Client: My target is a DUF1127 domain-containing protein from Rhodobacterales, and my binder is an antibody Fv.

The target sequence is: MAYANATQTAEFGFTARFTAFKNSVAQRMARYRVYRETLVELESLTDRDLNDLGLSRAGIKAVALEAAYGN

The starting Fv is: VH: EVQLVESGGGLVQPGGSLRLSCAASGFTLSEYYIHWVRQAPGKGLEWVGWILTLISNANYADSVKGRFTISADTSKNTAYLQMNSLRAEDTAVYYCARLQGPIVSITPSEISIAYWGQGTLVTVSS VL: DIQMTQSPSSLSASVGDRVTITCRASQDRRDYLAWYQQKPGKAPKLLIYSASSLQSGVPSRFSGSGSGTDFTLTISSLQPEDFATYYCQQLAGARWTFGQGTKVEIK

Here is the predicted structure of the unmutated complex.
Amino acid sequence: MAYANATQTAEFGFTARFTAFKNSVAQRMARYRVYRETLVELESLTDRDLNDLGLSRAGIKAVALEAAYGN
Amino acid sequence: EVQLVESGGGLVQPGGSLRLSCAASGFTLSEYYIHWVRQAPGKGLEWVGWILTLISNANYADSVKGRFTISADTSKNTAYLQMNSLRAEDTAVYYCARLQGPIVSITPSEISIAYWGQGTLVTVSS
Amino acid sequence: DIQMTQSPSSLSASVGDRVTITCRASQDRRDYLAWYQQKPGKAPKLLIYSASSLQSGVPSRFSGSGSGTDFTLTISSLQPEDFATYYCQQLAGARWTFGQGTKVEIK
């Protein structure tokens, strides 16, 4: 009984840790998707459009990084 | 629902200072250009400036550059207009406003100012 | 800075009239050209963006057109709620600029 209870407790803890791992991977994939999508959108703008938005071609990667990973 | 609420307007003497607040709800303020636009009594609209807090970037009209500063507090989802060295010609209703779309998905067609607050009156008079 | 000039500064019209307001910009930035309606004591309301695109919830009697530096807002059949001041607006060099406005009054 004690051994079986410890096994069930260990399986419970493993399931909780596996769920946390899956959520962490999902969050990292979502942040990368935001980065890529933002970068693609800004790369599609002309240099004139970027200037009119107060941005530069050199700066669009920083904007995409901040959108995805900034706090 | 997207809302912008200005506050902090009032009567101030020439040379004085005043800080306006723009409380945003229904969206994350740091993801958008937040504008200030003013209107003197009986006159047209005049753009004052904008802030994009995501990258700590701002721009100003020449008429206010060096005297006005736009800032934001992302923890309060609030933008501010700090007005210094006020002049009689700064008397106006001040609106804060947001573009149609956020910077992360912005296109040229989404840069028009779509959401406006109710405005707050600033009177600069002796 | 870009300059925006509206014509006329004011006009008088009757319900049912076709109303045309023009905006001349010092630079061709059609994609950034917008039209706003403002009633007394109220904030402006976006009507048209990108020169000709109708904002959601705006009646189809409003239309925008233009090319180069000359742009037009048309109200095909003026309604009582359309008596207001209208502004064009454009963006250049990270600066937003409004026209001086056109007041539409009851005849």
């Amino acid at each position: 009984m004690a051994y079986a209870n410890a096994t069930q407790t260990a399986e419970f803890g493993f399931t909780a840790r596996f769920t946390a791992f899956k959520n962490s991977v999902a969050q990292r994939m979502a942040r990368y998707r935001v980065y890529r999508e933002t970068l693609v959108e800004l790369e599609s703008l002309t240099d004139r459009d970027l200037n009119d938005l107060g941005l530069s071609r050199a700066g669009i990667k920083a904007v995409a990084l901040e959108a995805a990973y900034g706090n | 629902e997207v809302q912008l609420v200005e506050s902090g307007g009032g009567l101030v003497q020439p040379g004085g200072s005043l800080r306006l607040s723009c409380a945003a709800s229904g969206f994350t303020l740091s993801e958008y250009y937040i504008h200030w636009v003013r209107q003197a009594p009986g006159k047209g609209l005049e753009w004052v400036g904008w802030i994009l807090t995501l990258i700590s970037n701002a721009n100003y009209a020449d008429s206010v550059k060096g005297r006005f500063t736009i800032s934001a507090d992302t923890s309060k989802n609030t933008a501010y207009l700090q007005m210094n060295s006020l002049r009689a010609e700064d008397t106006a209703v001040y609106y804060c406003a947001r573009l149609q779309g956020p910077i992360v998905s912005i296109t040229p067609s989404e840069i028009s100012i779509a959401y406006w607050g109710q405005g707050t009156l600033v009177t600069v008079s002796s | 800075d870009i300059q925006m000039t509206q014509s006329p500064s004011s006009l008088s019209a009757s319900v049912g009239d076709r109303v045309t307001i023009t905006c001349r910009a010092s630079q061709d930035r059609r994609d950034y050209l917008a039209w706003y309606q403002q009633k007394p004591g109220k904030a402006p309301k976006l009507l048209i963006y990108s020169a000709s695109s109708l904002q959601s919830g705006v009646p189809s009697r409003f239309s925008g057109s233009g090319s180069g530096t000359d742009f037009t807002l048309t109200i095909s059949s003026l309604q009582p709620e359309d008596f207001a001041t209208y502004y064009c607006q454009q963006l250049a060099g990270a600066r937003w600029t409004f026209g001086q406005g056109t007041k539409v009054e009851i005849k």

Where is the site?

Consultant: It is mostly helical, running from target Glu37 to Ala67, with acidic Asp49 and Asp52 near Leu53 and a loop at Gly54. Every structure and effect here is a computer prediction, not a measurement. HC and LC mark the binder's heavy and light chains, each numbered sequentially.

Client: Threonine in place of HC Val104, in CDR-H3: good idea or bad idea?

Consultant: Neither, really; predicted binding holds steady. Both side chains rest against target Thr38, and an added backbone hydrogen bond there brings no clear benefit. The starting design remains the incumbent, the best so far, on which each mutant is built.

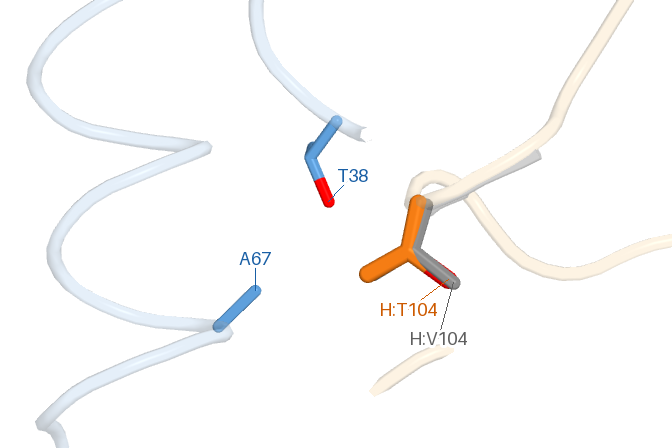
Threonine (orange) in place of HC Val104 (gray), with target Thr38 and Ala67 (blue). The close-ups each come from a single predicted structure, whose polar contacts are dashed; the description keeps to bonds found in a majority of the models.

Client: Is the interaction likely to be reinforced by leucine in place of HC Ile111, in CDR-H3?

Consultant: No, likely undermined, so isoleucine stays. It only grazes target Leu53, and the mutant has no reliable pose, so the contacts leave this unexplained.

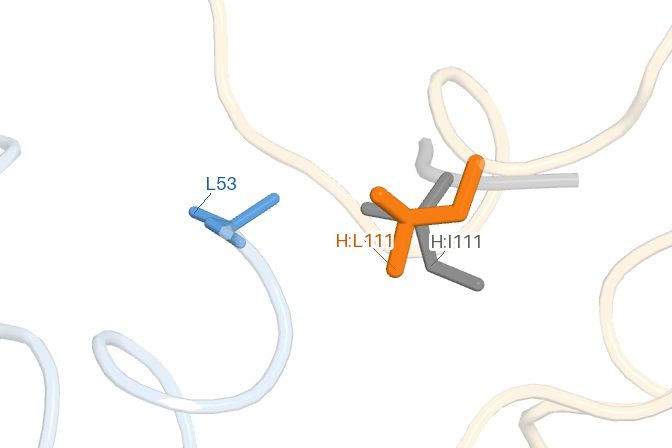
Leucine in place of HC Ile111, with target Leu53.

Client: Take lysine in place of HC Val104, with asparagine in place of LC Tyr32, in CDR-L1. Stronger or weaker?

Consultant: Neither; about equal in the prediction, and neither change is kept. Lysine still meets target Thr38. Asparagine loses tyrosine's hydrogen bond to target Asp49 and most of its contact with Asp52, while HC Pro108 gains contact with Asp49.

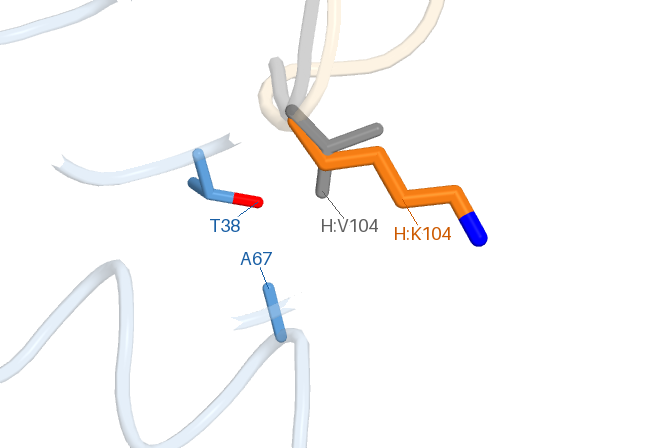
Lysine in place of HC Val104, with target Thr38 and Ala67.

Client: Does isoleucine in place of LC Leu91, in CDR-L3, help or hurt?

Consultant: It hurts predicted binding. Leucine lies against target Asp52, whereas isoleucine hardly reaches it, and LC Ala94 loses its backbone hydrogen bond to that aspartate. Branching close to the backbone may disturb the loop.

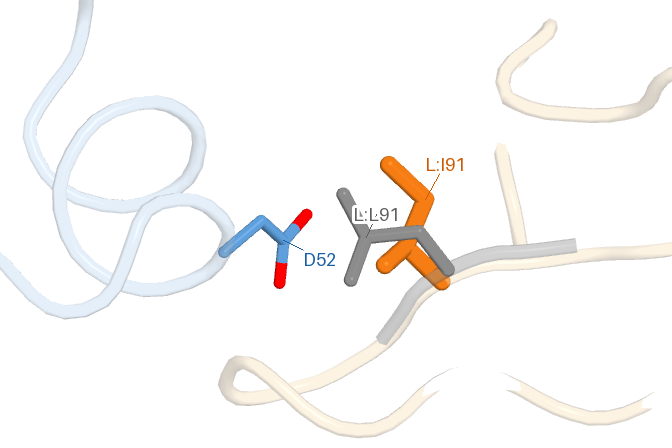
Isoleucine in place of LC Leu91, with target Asp52.

Client: And valine in place of LC Leu91: good idea or bad?

Consultant: Bad idea; predicted binding drops sharply. No dependable pose shows what becomes of the contact with target Asp52. Valine branches like isoleucine and is shorter, which may compound the problem. Leucine stays.

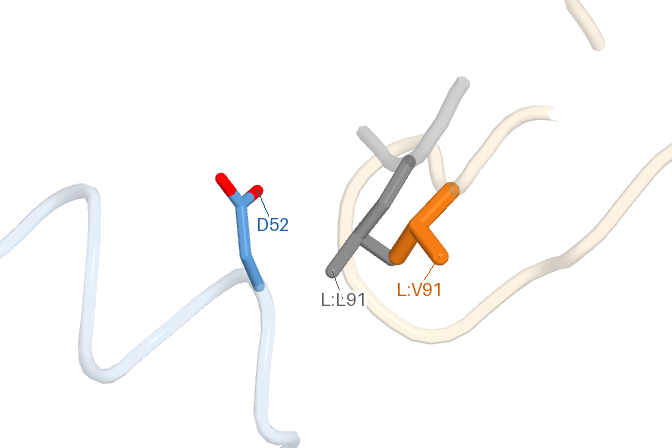
Valine in place of LC Leu91, with target Asp52.

Client: Is leucine in place of LC Ala94, in CDR-L3, likely to reinforce the interaction?

Consultant: No, it likely undermines it badly. Alanine's backbone hydrogen-bonds to that of target Asp52, while the mutant cannot be placed with confidence. So close an approach probably leaves little room for bulk.

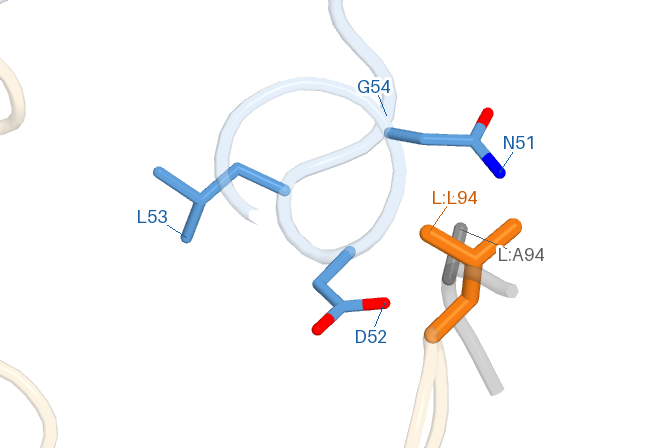
Leucine in place of LC Ala94, with target Asn51 through Gly54.

Client: With glutamate in place of LC Asp28, in CDR-L1, is binding stronger or weaker?

Consultant: Neither; it is computed to be about equal. A faint contact with target Arg48 becomes a backbone hydrogen bond, but the incumbent stands.

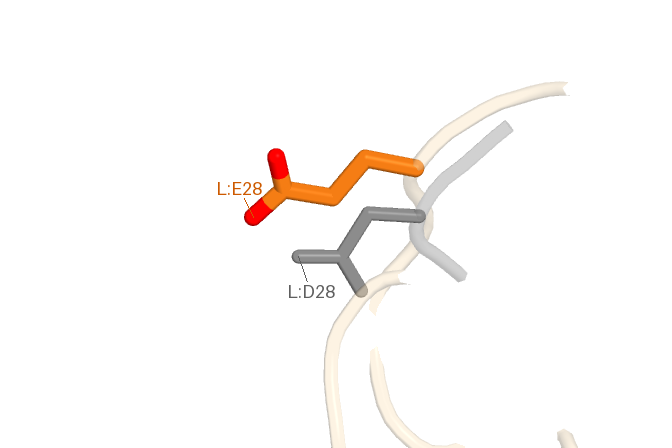
Glutamate in place of LC Asp28, with no target residue near enough to draw.

Client: Do arginine in place of LC Tyr32 and aspartate in place of LC Gly93, in CDR-L3, help or hurt?

Consultant: They help predicted binding, and this becomes the incumbent. Arginine makes a salt bridge with target Asp49, replacing tyrosine's hydrogen bond there and its contact with Asp52. Aspartate keeps glycine's backbone bond to target Asp52 and adds a hydrogen bond to Asn51, despite the like charge of Asp52 nearby. LC Arg29 stops leaning on target Arg48. A positive charge plausibly suits this acidic patch, but either change could account for the gain.

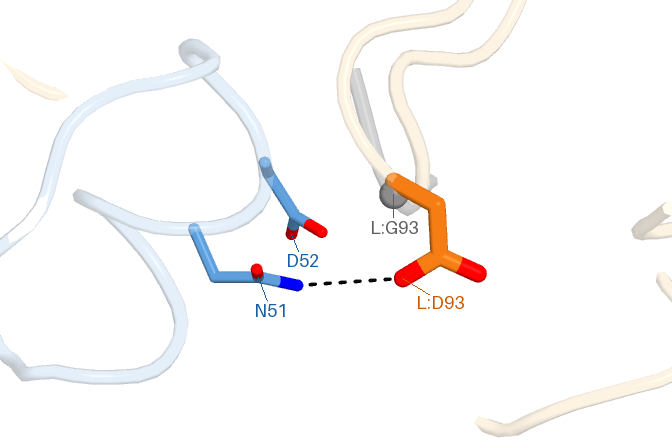
Aspartate in place of LC Gly93, with target Asn51 and Asp52.

Client: Phenylalanine in place of HC Tyr33, in CDR-H1, plus glutamate in place of LC Arg32: good idea or bad?

Consultant: Bad idea; expected affinity falls steeply. Phenylalanine still contacts target Leu53 but lacks the hydroxyl that bonds to its backbone. Glutamate trades the salt bridge for a negative charge beside target Asp49 and Asp52. Both could contribute.

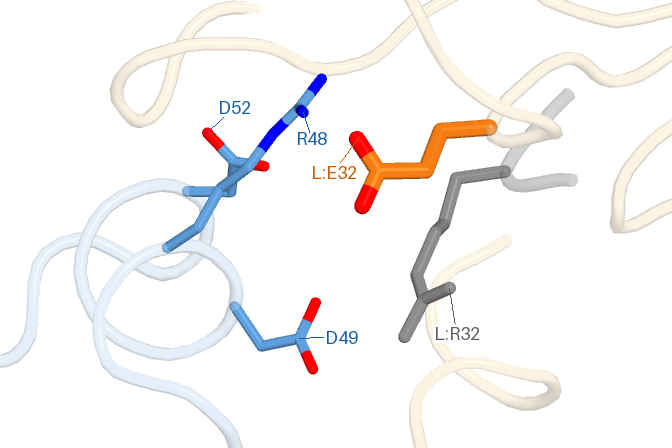
Glutamate in place of LC Arg32, with target Arg48, Asp49 and Asp52.

Client: Is the interaction likely to be reinforced by glutamine in place of LC Leu91?

Consultant: No, likely left as is, and leucine stays. In this incumbent it contacts target Asp52 and Leu53, while glutamine only brushes Asp52. Like leucine, glutamine is unbranched next to the backbone, so shape may matter more here than hydrophobicity.

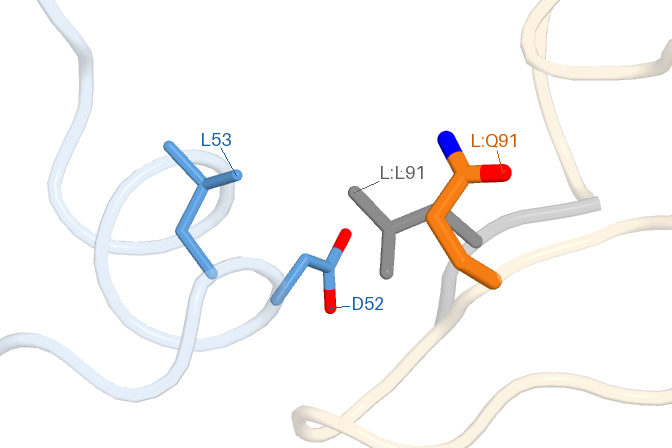
Glutamine in place of LC Leu91, with target Asp52 and Leu53.

Client: Arginine in place of HC Tyr33, with leucine in place of LC Asp93: stronger or weaker?

Consultant: Far weaker, by prediction. The side chains that hydrogen-bond to target Leu53 and Asn51 are both replaced. The resulting pose is too uncertain to interpret, and neither change can be singled out.

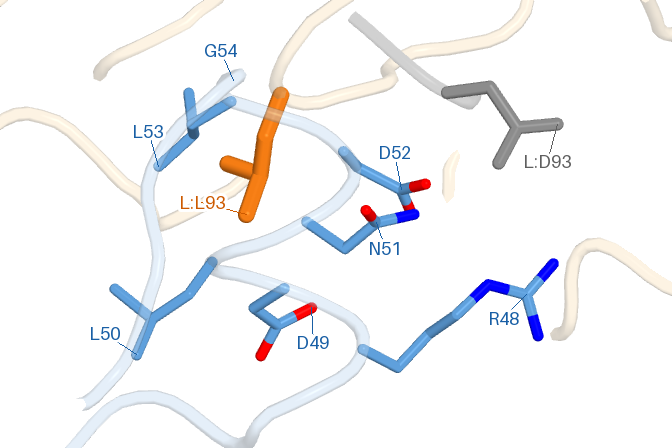
Leucine in place of LC Asp93, laid onto the earlier design's pose, with target Arg48 through Gly54.

Client: Does glycine in place of LC Ala94 help or hurt?

Consultant: It is predicted to hurt. Glycine keeps the backbone bond to target Asp52 and adds one to Asn51, and LC Asp28 gains a salt bridge with target Arg48. However, LC Asp93 loses its bond to Asn51. That loss, or a floppier loop, may outweigh the additions.

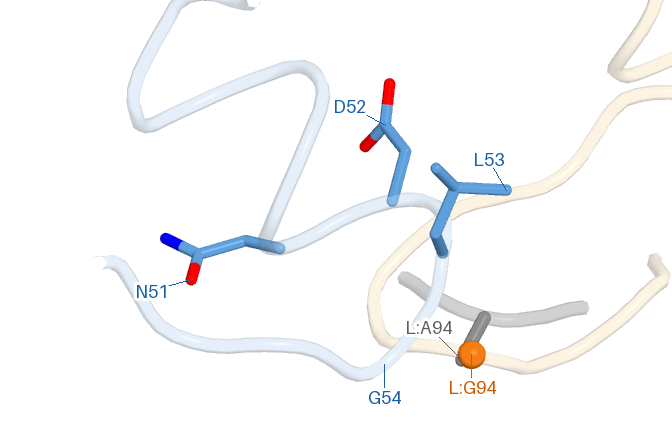
Glycine in place of LC Ala94, with target Asn51 through Gly54.

Client: Threonine in place of HC Val104, with lysine in place of LC Arg32: good idea or bad?

Consultant: Good idea; predicted affinity rises, and both join the incumbent. The contact with target Thr38 and the salt bridge to Asp49 persist, while HC Ile103 now settles against target Val63. That hydrophobic contact may help. Threonine alone is neutral in the starting design, but the background differs, so the credit is uncertain.

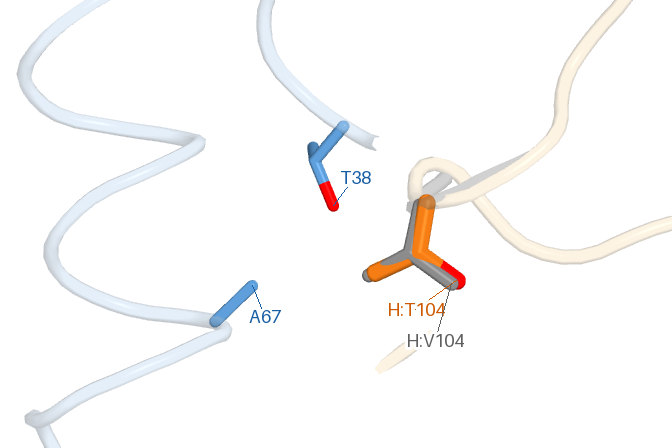
Threonine in place of HC Val104, with target Thr38 and Ala67.

Client: Are glutamine in place of HC Leu54, in CDR-H2, and glycine in place of HC Thr107, in CDR-H3, likely to reinforce the interaction?

Consultant: No, they likely undermine it severely. Glutamine keeps leucine's contacts with target Glu66 and Ala67, while glycine loses threonine's light touch on Glu41 and Leu45. HC Pro108 also leaves target Leu45, and LC Lys32 loses its salt bridge, suggesting a wider shift that either change could cause.

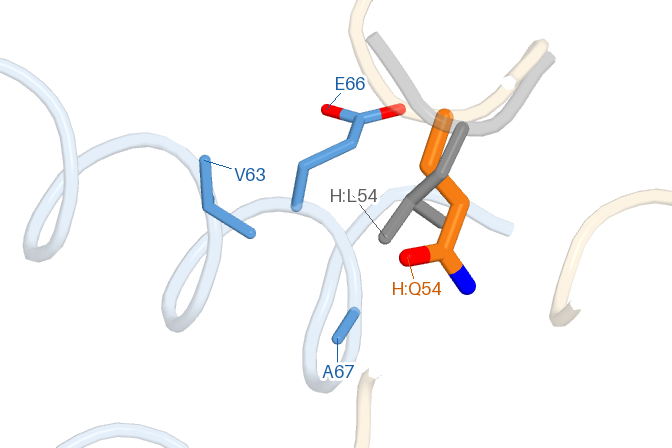
Glutamine in place of HC Leu54, with target Val63, Glu66 and Ala67.

Client: Valine in place of HC Ser112, in CDR-H3: stronger or weaker?

Consultant: Stronger, as modelled, making this the incumbent. Neither residue steadily touches the target, so the effect is probably indirect, perhaps through loop shape. HC Trp50 gains contact with target Leu53, HC Ile55 with Glu66, and HC Pro108 with Asp49. LC Asp93 no longer sits close to the like charge of target Asp52, though LC Arg30 loses a salt bridge to Asp49 and LC Ala94 its backbone bond to Asp52.

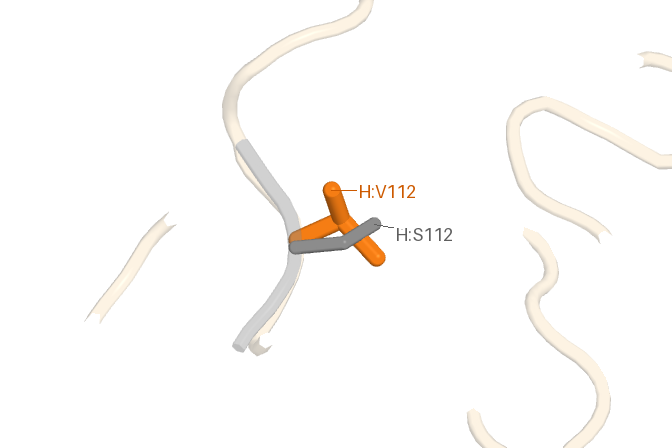
Valine in place of HC Ser112, with no target residue near enough to draw.

Client: Does serine in place of LC Asp93 help or hurt?

Consultant: Neither, in the prediction, so aspartate stays. Serine makes the same hydrogen bonds to target Asn51 and Asp52, suggesting that the charge is dispensable.

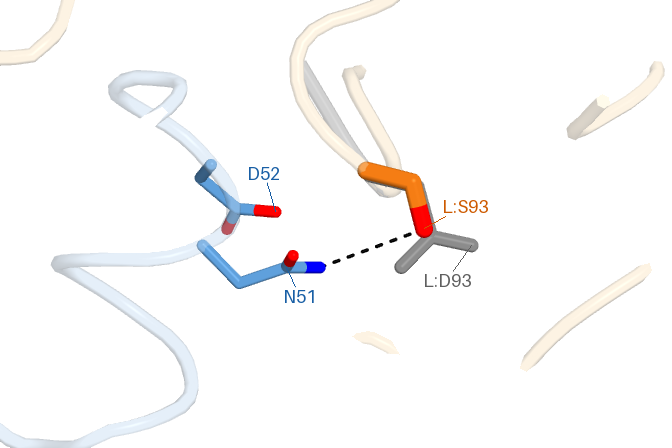
Serine in place of LC Asp93, with target Asn51 and Asp52.

Client: Histidine in place of HC Leu54, plus methionine in place of LC Ala94: good idea or bad?

Consultant: Bad idea; computed binding drops a long way. Histidine retains the contacts with target Glu66 and Ala67. Methionine presses on target Asp52 and Gly54, which alanine only skims, while HC Thr104 and Pro108 lose contact with target Thr38 and Asp49, respectively. Crowding would fit the earlier leucine mutant at LC 94, but histidine may share the blame.

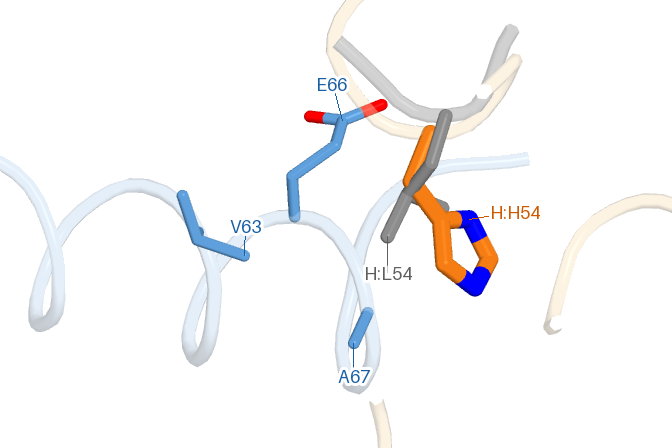
Histidine in place of HC Leu54, with target Val63, Glu66 and Ala67.

Client: Is the interaction likely to be reinforced by methionine in place of HC Ile55, in CDR-H2, with arginine in place of LC Lys32?

Consultant: No, likely left as is, and neither is kept. Methionine adds target Ala62 to isoleucine's contacts with Val63 and Glu66, and arginine preserves the salt bridge to Asp49.

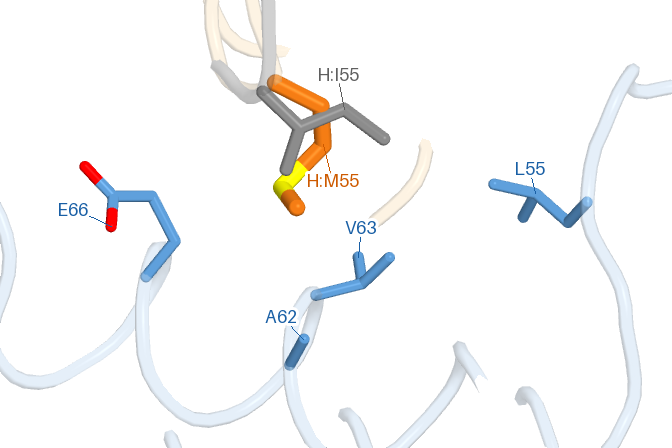
Methionine in place of HC Ile55, with target Leu55, Ala62, Val63 and Glu66.

Client: Which design is best overall?

Consultant: The incumbent with HC Thr104, HC Val112, LC Lys32 and LC Asp93. It is predicted to bind far better than the start, with a confidently modelled interface.

Its sequence is: VH: EVQLVESGGGLVQPGGSLRLSCAASGFTLSEYYIHWVRQAPGKGLEWVGWILTLISNANYADSVKGRFTISADTSKNTAYLQMNSLRAEDTAVYYCARLQGPITSITPSEIVIAYWGQGTLVTVSS VL: DIQMTQSPSSLSASVGDRVTITCRASQDRRDKLAWYQQKPGKAPKLLIYSASSLQSGVPSRFSGSGSGTDFTLTISSLQPEDFATYYCQQLADARWTFGQGTKVEIK

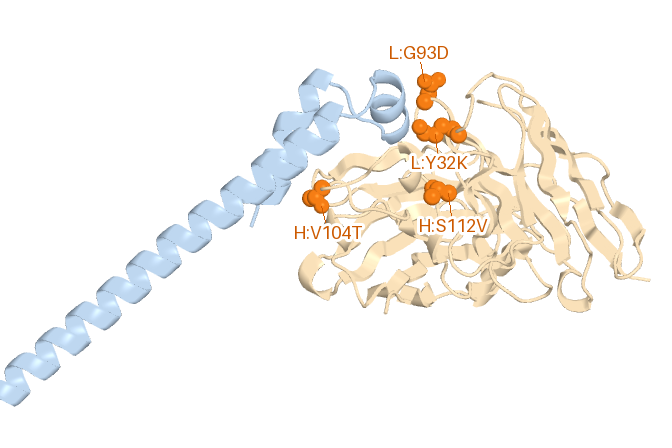
The whole final complex, with the target pale blue, the binder pale orange and side chains that differ from the start as orange spheres.

Client: What does this target want from a binder?

Consultant: The predictions favor largely hydrophobic heavy-chain contacts: HC Tyr33, Trp50, Ile106 and Ile111 around target Leu53, HC Pro108 on Leu45, HC Ile55 and Ile103 on Val63, and HC Leu54 on Glu66 and Ala67. HC Tyr33 and Asn57 add hydrogen bonds to the target backbone, and valine is favored at HC 112 without steady contact of its own.

On the light chain, they favor positive charges facing the target's aspartates, with lysine or arginine at LC 32 for Asp49 and LC Arg29 for Asp52. They also favor leucine or glutamine at LC 91, a small hydrogen-bonding side chain at LC 93, and alanine at LC 94. They argue against isoleucine or valine at LC 91, glycine or bulk at LC 94, and leucine at HC 111. With less certainty, because the changes come in pairs, they also discourage a negative charge at LC 32 and replacing HC Tyr33 or Leu54.